# Reading a Minibinder Interface, Swap by Swap

A methionine in a loop of the target meets two helices of a 67-residue minibinder, while the neighboring stretch of target backbone hydrogen-bonds to a binder loop. The target is the Immunity protein 35 domain-containing protein from Lysobacter.

Target sequence: MAAIDFEAARHLAQTRIASHAHLGQDEFVLVPEHTRETARGWVFFYNSREFVETGNASAMLAGNGPILVERDGTVIDLPTHCDWEEAIRTP

Starting binder: SNDGLTLEEFKAALWEEFHNISLASLERDAGEITRTMKEKLPGVSEERVRELLREVVREMRERYRAQ

Backbone model:
């Protein structure tokens, strides 16, 4: 088996965003309706639990670049300040 | 001279320094963020940094409301 499935990719992305939260920050959660599948793998978007659950703009994260999980299980933090499609074209 | 710093250049530097920060924290901690960014962007006045940070906050709020 050379490639992971979507559920494994989602788990890896969840683990990565958990590592981004610092003590005292809200829990971070994936925004599954924004997930994009590409030939390279899956791009996952995330935000704070409070923003996702309540829509409270004050809880909206900035600097929360999306997560690429490649089909071999490699996890890459994509930059916040540029287009994610361009970012995945450069290793 | 850095008095020509664009908003997009400022945002790139800002997100390099501050990852995964809430809008509330940007507003509450604006003074400390301004000081940090002034240290990272030599040649840019403190007033210009404050102005750019206010614009970032304004953009985030407008983007949310446009949804």
């Amino acid at each position: 088996m050379a490639a992971i499935d979507f559920e494994a990719a989602r788990h890896l992305a969840q683990t990565r965003i958990a590592s981004h939260a610092h003590l005292g920050q809200d829990e971070f959660v994936l925004v599954p309706e924004h997930t994009r599948e590409t030939a390279r793998g899956w791009v996952f978007f995330y935000n704070s639990r409070e923003f996702v659950e309540t829509g409270n703009a004050s809880a909206m994260l900035a600097g929360n670049g999306p997560i690429l999980v490649e089909r071999d299980g490699t996890v890459i933090d994509l930059p916040t300040h540029c287009d994610w499609e361009e970012a995945i074209r450069t290793p | 001279s850095n008095d020509g710093l664009t908003l997009e250049e400022f945002k790139a530097a800002l997100w390099e320094e501050f990852h995964n920060i809430s809008l509330a924290s940007l507003e509450r901690d604006a003074g400390e963020i301004t000081r940090t960014m002034k240290e990272k962007l030599p040649g840019v006045s403190e007033e210009r940094v404050r102005e750019l940070l206010r614009e970032v906050v304004r953009e985030m709020r407008e983007r949310y409301r446009a949804q």

All structures and effects described here come from computation, with no experimental measurement. Each trial makes a swap in the template, meaning the best design so far, and is compared with it.

## Trial 1: M60W

Problem: Binder M60, in helix 3, rests against the target's own M60 and A62. What happens with tryptophan here?

Solution: M60W is predicted to weaken binding, so the template stands. The variant cannot be placed reliably on the target, leaving its contacts unknown. The rigid indole may fit poorly where methionine can bend.

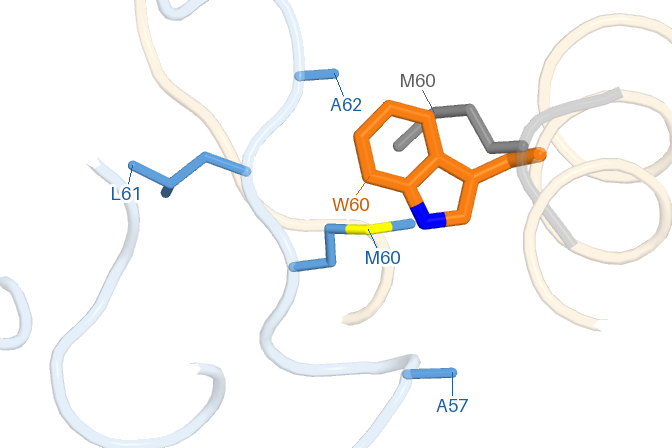
Binder swap M60W near target A57, M60, L61 and A62, with the old side chain gray, the new one orange and target residues blue. The close-ups each come from a single predicted structure, whose polar contacts are dashed; a bond that most other predictions lack is treated as absent in the text.

## Trial 2: S22W

Problem: Binder S22 lies in a loop, touching target A59. How does a large aromatic side chain compare?

Solution: S22W is expected to reduce affinity sharply and is dropped. No dependable binding arrangement emerges. Plausibly, the broad ring interferes with the close approach that neighboring binder residues need for their backbone hydrogen bonds.

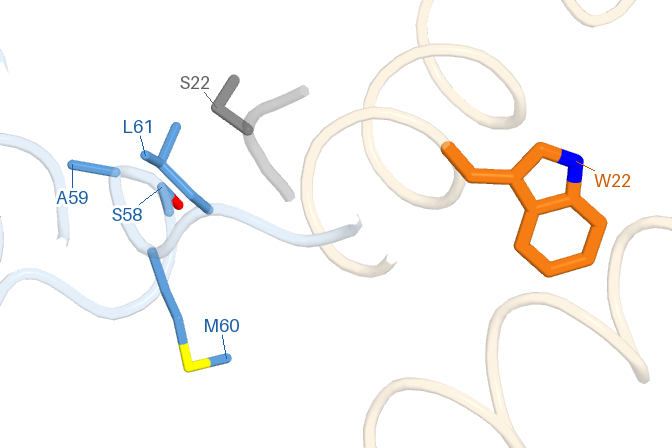
The S22W variant laid onto the earlier design's pose, with target S58, A59, M60 and L61.

## Trial 3: L23A

Problem: What follows from trimming binder L23, in helix 2, to alanine?

Solution: L23A is predicted to be damaging, and leucine stays. Leucine lies against target A57 and S58, and its backbone hydrogen-bonds to those of target S58 and M60. Alanine has the same backbone groups, yet the variant's placement is uncertain, suggesting that the side chain helps seat this segment.

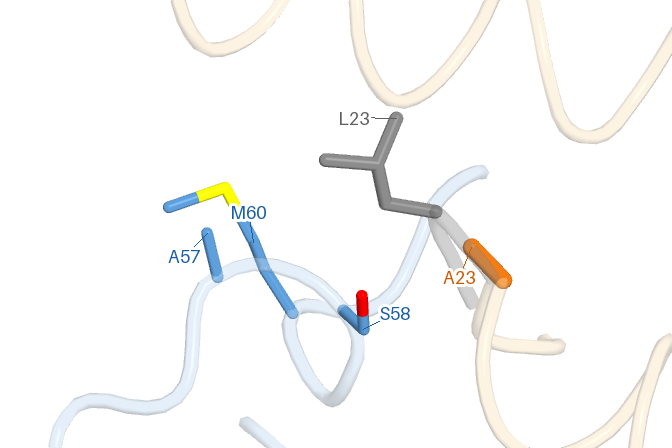
Binder swap L23A beside target A57, S58 and M60.

## Trial 4: N20V

Problem: How does nonpolar valine fare in place of N20 in the binder's loop?

Solution: Weaker binding is predicted for N20V, which is set aside. Asparagine nestles among target F28, Y46 and N64, hydrogen-bonds to Y46, and uses its backbone to bond with target Q25, A62 and G63. Valine yields no trustworthy model of the complex. It lacks the side-chain amide, and its branching may also distort the loop.

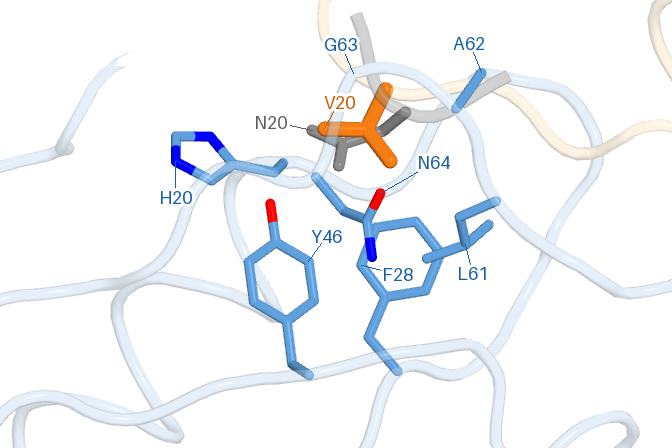
Binder swap N20V among target F28, Y46, A62, G63 and N64.

## Trial 5: M60E

Problem: What does a negative charge do at binder position 60?

Solution: M60E is predicted to be tolerated, but brings no gain and is not kept. Glutamate still touches target A62 but leaves target M60. Elsewhere, binder R63 gains a hydrogen bond to the backbone of target L61, while binder L23 loses its packing against target S58. These changes may offset each other.

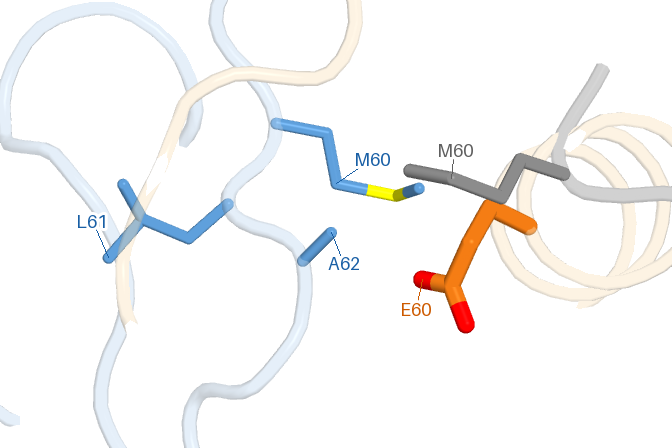
Binder swap M60E with target M60, L61 and A62.

## Trial 6: F18Q

Problem: Does it matter if binder loop residue F18 trades its ring for a polar amide?

Solution: F18Q is expected to leave affinity about the same, and the template keeps phenylalanine. Both residues only graze target G63, so the ring appears to contribute little to the interface.

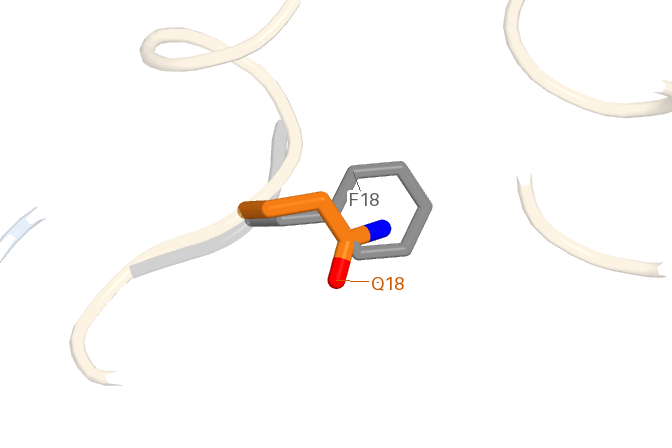
Binder swap F18Q, with no target residue near enough to draw.

## Trial 7: A24G

Problem: Binder A24, in helix 2, sits against target S58. What is the effect of removing its methyl group?

Solution: A24G is predicted to strengthen binding and enters the template. Glycine gives up the packing but keeps the backbone hydrogen bond with target S58. Binder S22 gains a hydrogen bond to the S58 backbone, while binder N20 loses its bond with target G63. Glycine's small size or flexibility may let this segment settle more comfortably.

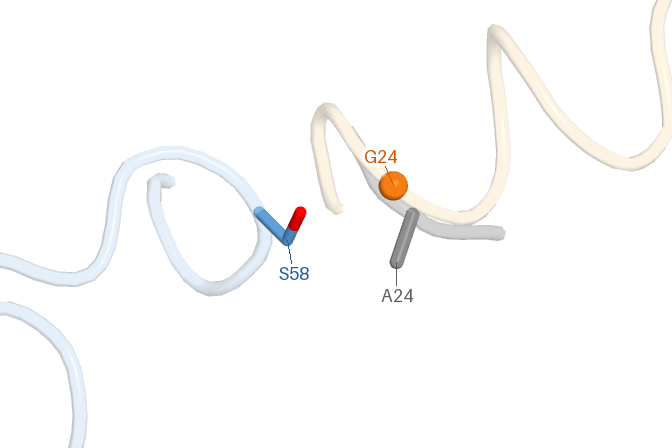
Binder swap A24G next to target S58.

## Trial 8: A12G

Problem: How does the same trimming play out at binder A12, in helix 1?

Solution: Little change in affinity is expected from A12G, so alanine remains. Alanine leans on target H81, whereas glycine only brushes it, which suggests that this contact is a minor one.

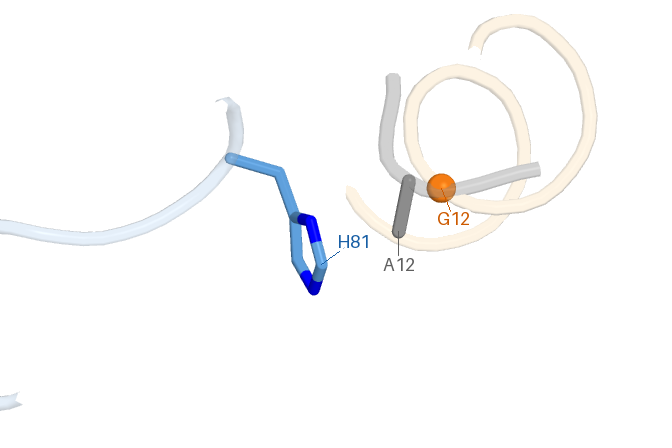
Binder swap A12G next to target H81.

## Trial 9: L23G

Problem: What if binder L23 becomes glycine, like its neighbor?

Solution: L23G is predicted to be severely damaging and is discarded. Leucine contacts target A57 and S58 and shares a backbone hydrogen bond with target M60; with glycine, no reliable complex is found. Losing the nonpolar side chain probably removes an anchor, and consecutive glycines may loosen the start of helix 2.

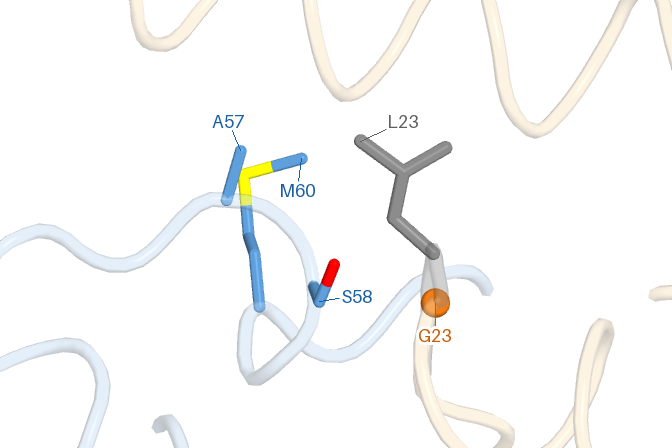
Binder swap L23G beside target A57, S58 and M60.

## Trial 10: W15F

Problem: Binder W15, in helix 1, spans target A62, G63, T80 and H81 in the template. How does a smaller ring compare?

Solution: W15F is expected to enhance affinity and is carried forward. Phenylalanine stays against target A62 and G63 but no longer rests on T80 or H81. Those losses do not explain the gain, though a compact ring might sit more easily over the backbone exposed at G63.

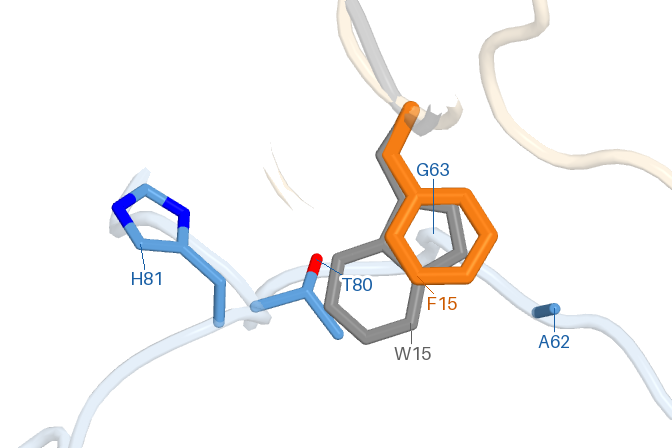
Binder swap W15F with target A62, G63, T80 and H81.

## Trial 11: F15R

Problem: What happens when the binder's new phenylalanine becomes arginine, a charged hydrogen-bond donor?

Solution: F15R is predicted to weaken binding, so phenylalanine stays. Arginine touches target G63 and hydrogen-bonds to its backbone, but leaves A62. Binder H19 gains packing and a hydrogen bond with target H22, while binder A12 loses target H81. Binder N20 picks up target L61 but loses its packing with target Y46 and its backbone bond with A62. The new interactions apparently fail to repay this disturbance.

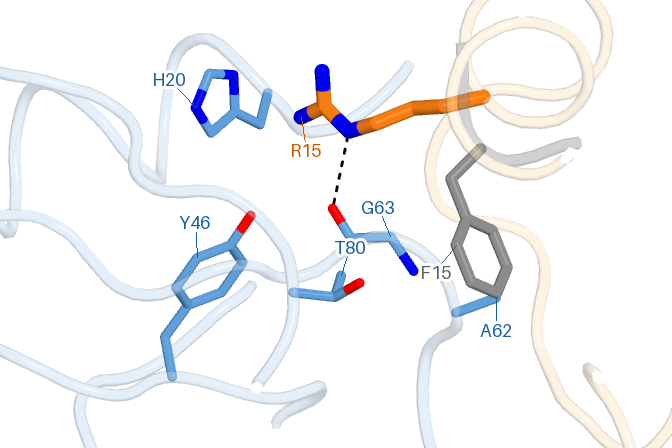
Binder swap F15R among target H20, Y46, A62, G63 and T80.

## Trial 12: Y64M

Problem: How does methionine compare with binder Y64, in helix 3?

Solution: Reduced affinity is expected from Y64M, and tyrosine is retained. Both side chains contact target F51, A57 and M60, but methionine has no hydroxyl to hydrogen-bond with the backbone of target G55. Binder Q67 also loses contact with target F51. Nonpolar packing alone seems not to replace all that tyrosine offers.

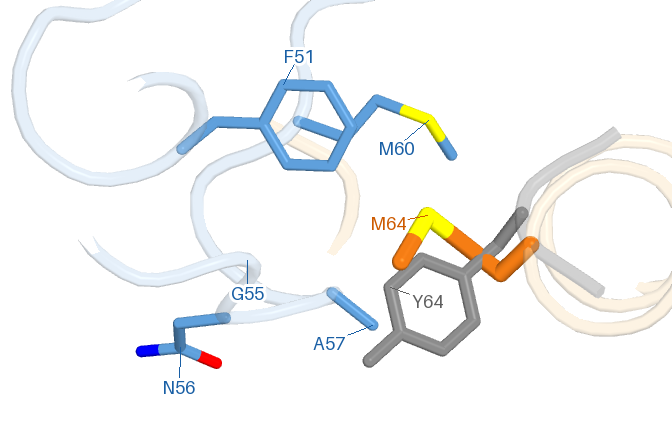
Binder swap Y64M with target F51, G55, A57 and M60.

## Trial 13: S22K

Problem: What does a long, positively charged side chain do at binder S22?

Solution: S22K is predicted to be tolerated, without displacing the template. Lysine keeps contact with target A59, lies against target D26, and forms salt bridges with D26 and E50. Serine's hydrogen bond to the target S58 backbone disappears, as does the bond from binder N20 to target Q25. The trade seems even, and lysine may bend away where tryptophan cannot.

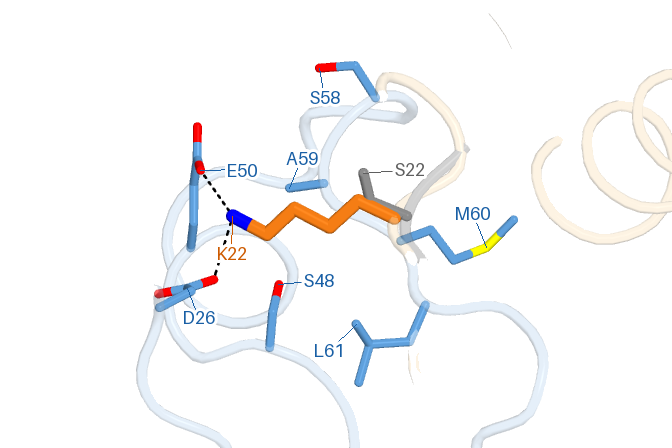
Binder swap S22K with target D26, E50, S58 and A59.

## Trial 14: F15T

Problem: How does small, branched threonine fare at binder position 15?

Solution: F15T is expected to reduce affinity and is not adopted. Threonine reaches target G63 but, like arginine, loses A62. Covering both with a flat, nonpolar face appears to matter.

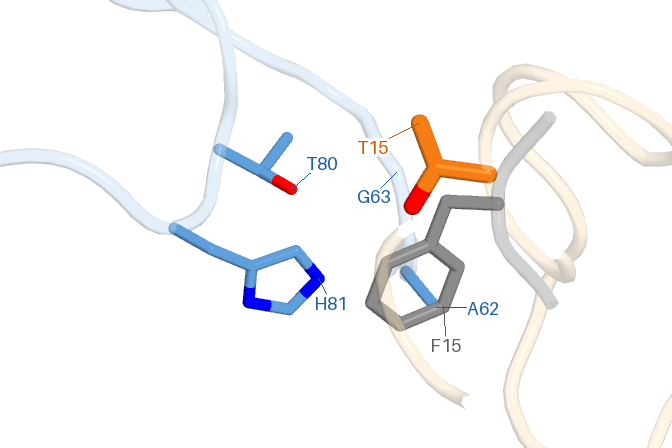
Binder swap F15T near target A62, G63, T80 and H81.

## Trial 15: H19P

Problem: Binder loop residue H19 makes no lasting contact with the target. What follows from placing proline here?

Solution: H19P is predicted to be advantageous and joins the template. Proline only skims target A62 and G63, but binder N20 regains its backbone hydrogen bond with G63. Because proline restricts backbone rotation, it may hold the loop in a shape suited to this pairing.

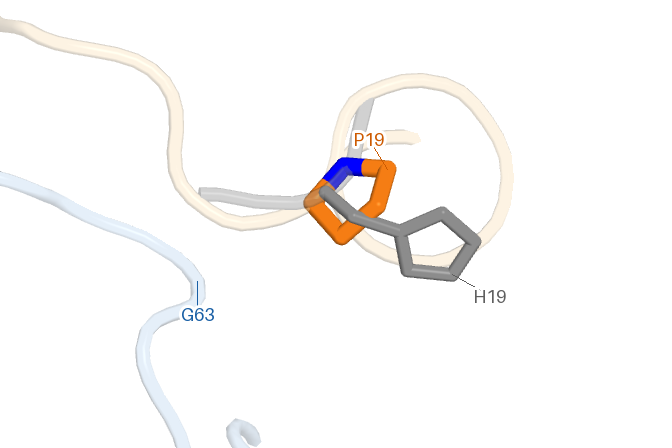
Binder swap H19P near target G63.

## Trial 16: R63K

Problem: Binder R63, in helix 3, now hydrogen-bonds to the backbone of target L61. How does lysine compare?

Solution: R63K is predicted to leave binding essentially unchanged, and arginine stays. Lysine preserves the charge but makes no persistent target contact, so arginine's hydrogen bond seems dispensable.

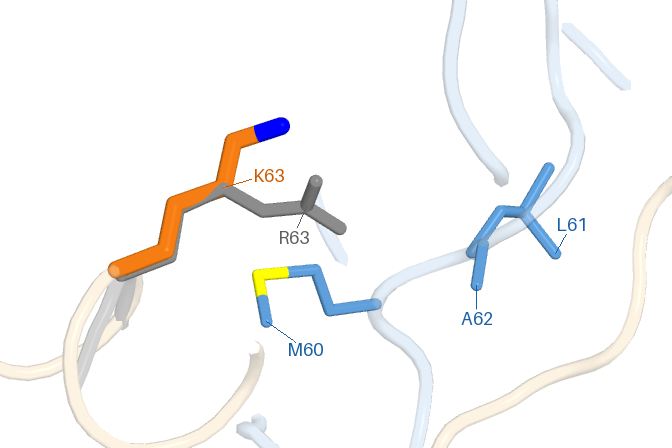
Binder swap R63K with target M60, L61 and A62.

## Trial 17: G4R

Problem: What is the effect of arginine at binder G4, in a loop near the N-terminus?

Solution: G4R is expected to be neutral for affinity and is not retained. Neither residue engages the target consistently, which fits a position outside the interface.

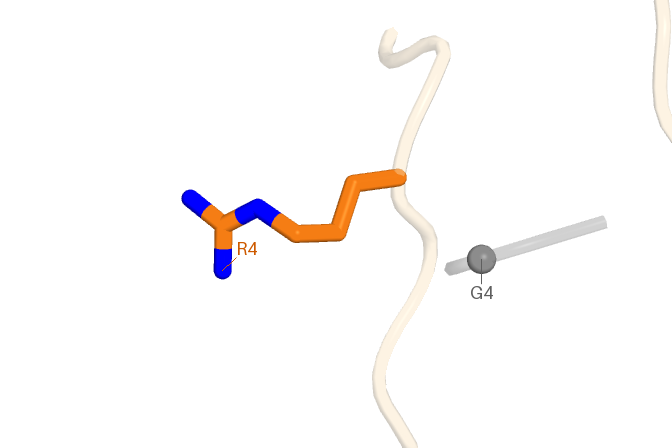
Binder swap G4R, with the old binder laid onto the new pose and no target residue near enough to draw.

## The resulting design

The best design overall carries W15F/H19P/A24G. It is predicted to bind far more strongly than the starting binder, and its interface is modelled with confidence.

Final binder: SNDGLTLEEFKAALFEEFPNISLGSLERDAGEITRTMKEKLPGVSEERVRELLREVVREMRERYRAQ

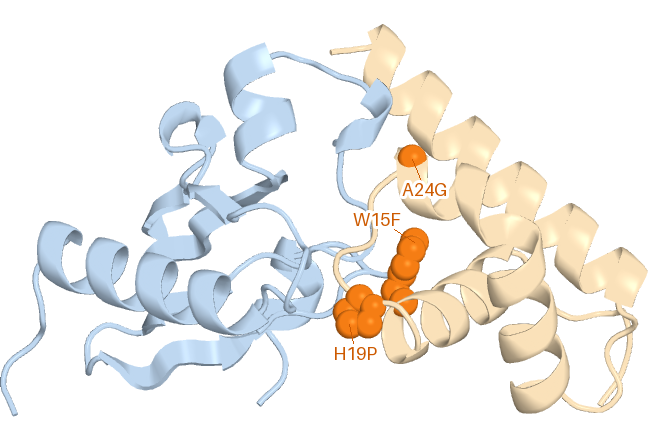
The whole final complex, with the target pale blue, the binder pale orange and the side chains changed by W15F/H19P/A24G as orange spheres.

## What this target wants

The predictions favor a binder that pairs its backbone with the target's between S58 and G63. Binder N20, I21, L23 and G24 supply those hydrogen bonds. Within this segment, asparagine is preferred at 20, beside target F28 and Y46, and leucine at 23, against target A57 and S58. Proline at 19 and glycine at 24 are also favored, probably for the backbone shape they allow.

Around that segment, the models prefer phenylalanine at binder position 15, covering target A62 and G63, and tyrosine at 64, combining nonpolar contact with a hydrogen bond to target G55. Binder position 22 accepts serine or lysine, and 60 accepts methionine or glutamate. Binder positions 4, 12, 18 and 63 are indifferent to the swaps tried.

The predictions argue against tryptophan at binder positions 22 and 60, shortening L23, valine at 20, methionine at 64, and arginine or threonine at 15. They appear to favor a well-fitted backbone, flanked by suitably sized aromatic rings, over extra bulk or added charged contacts.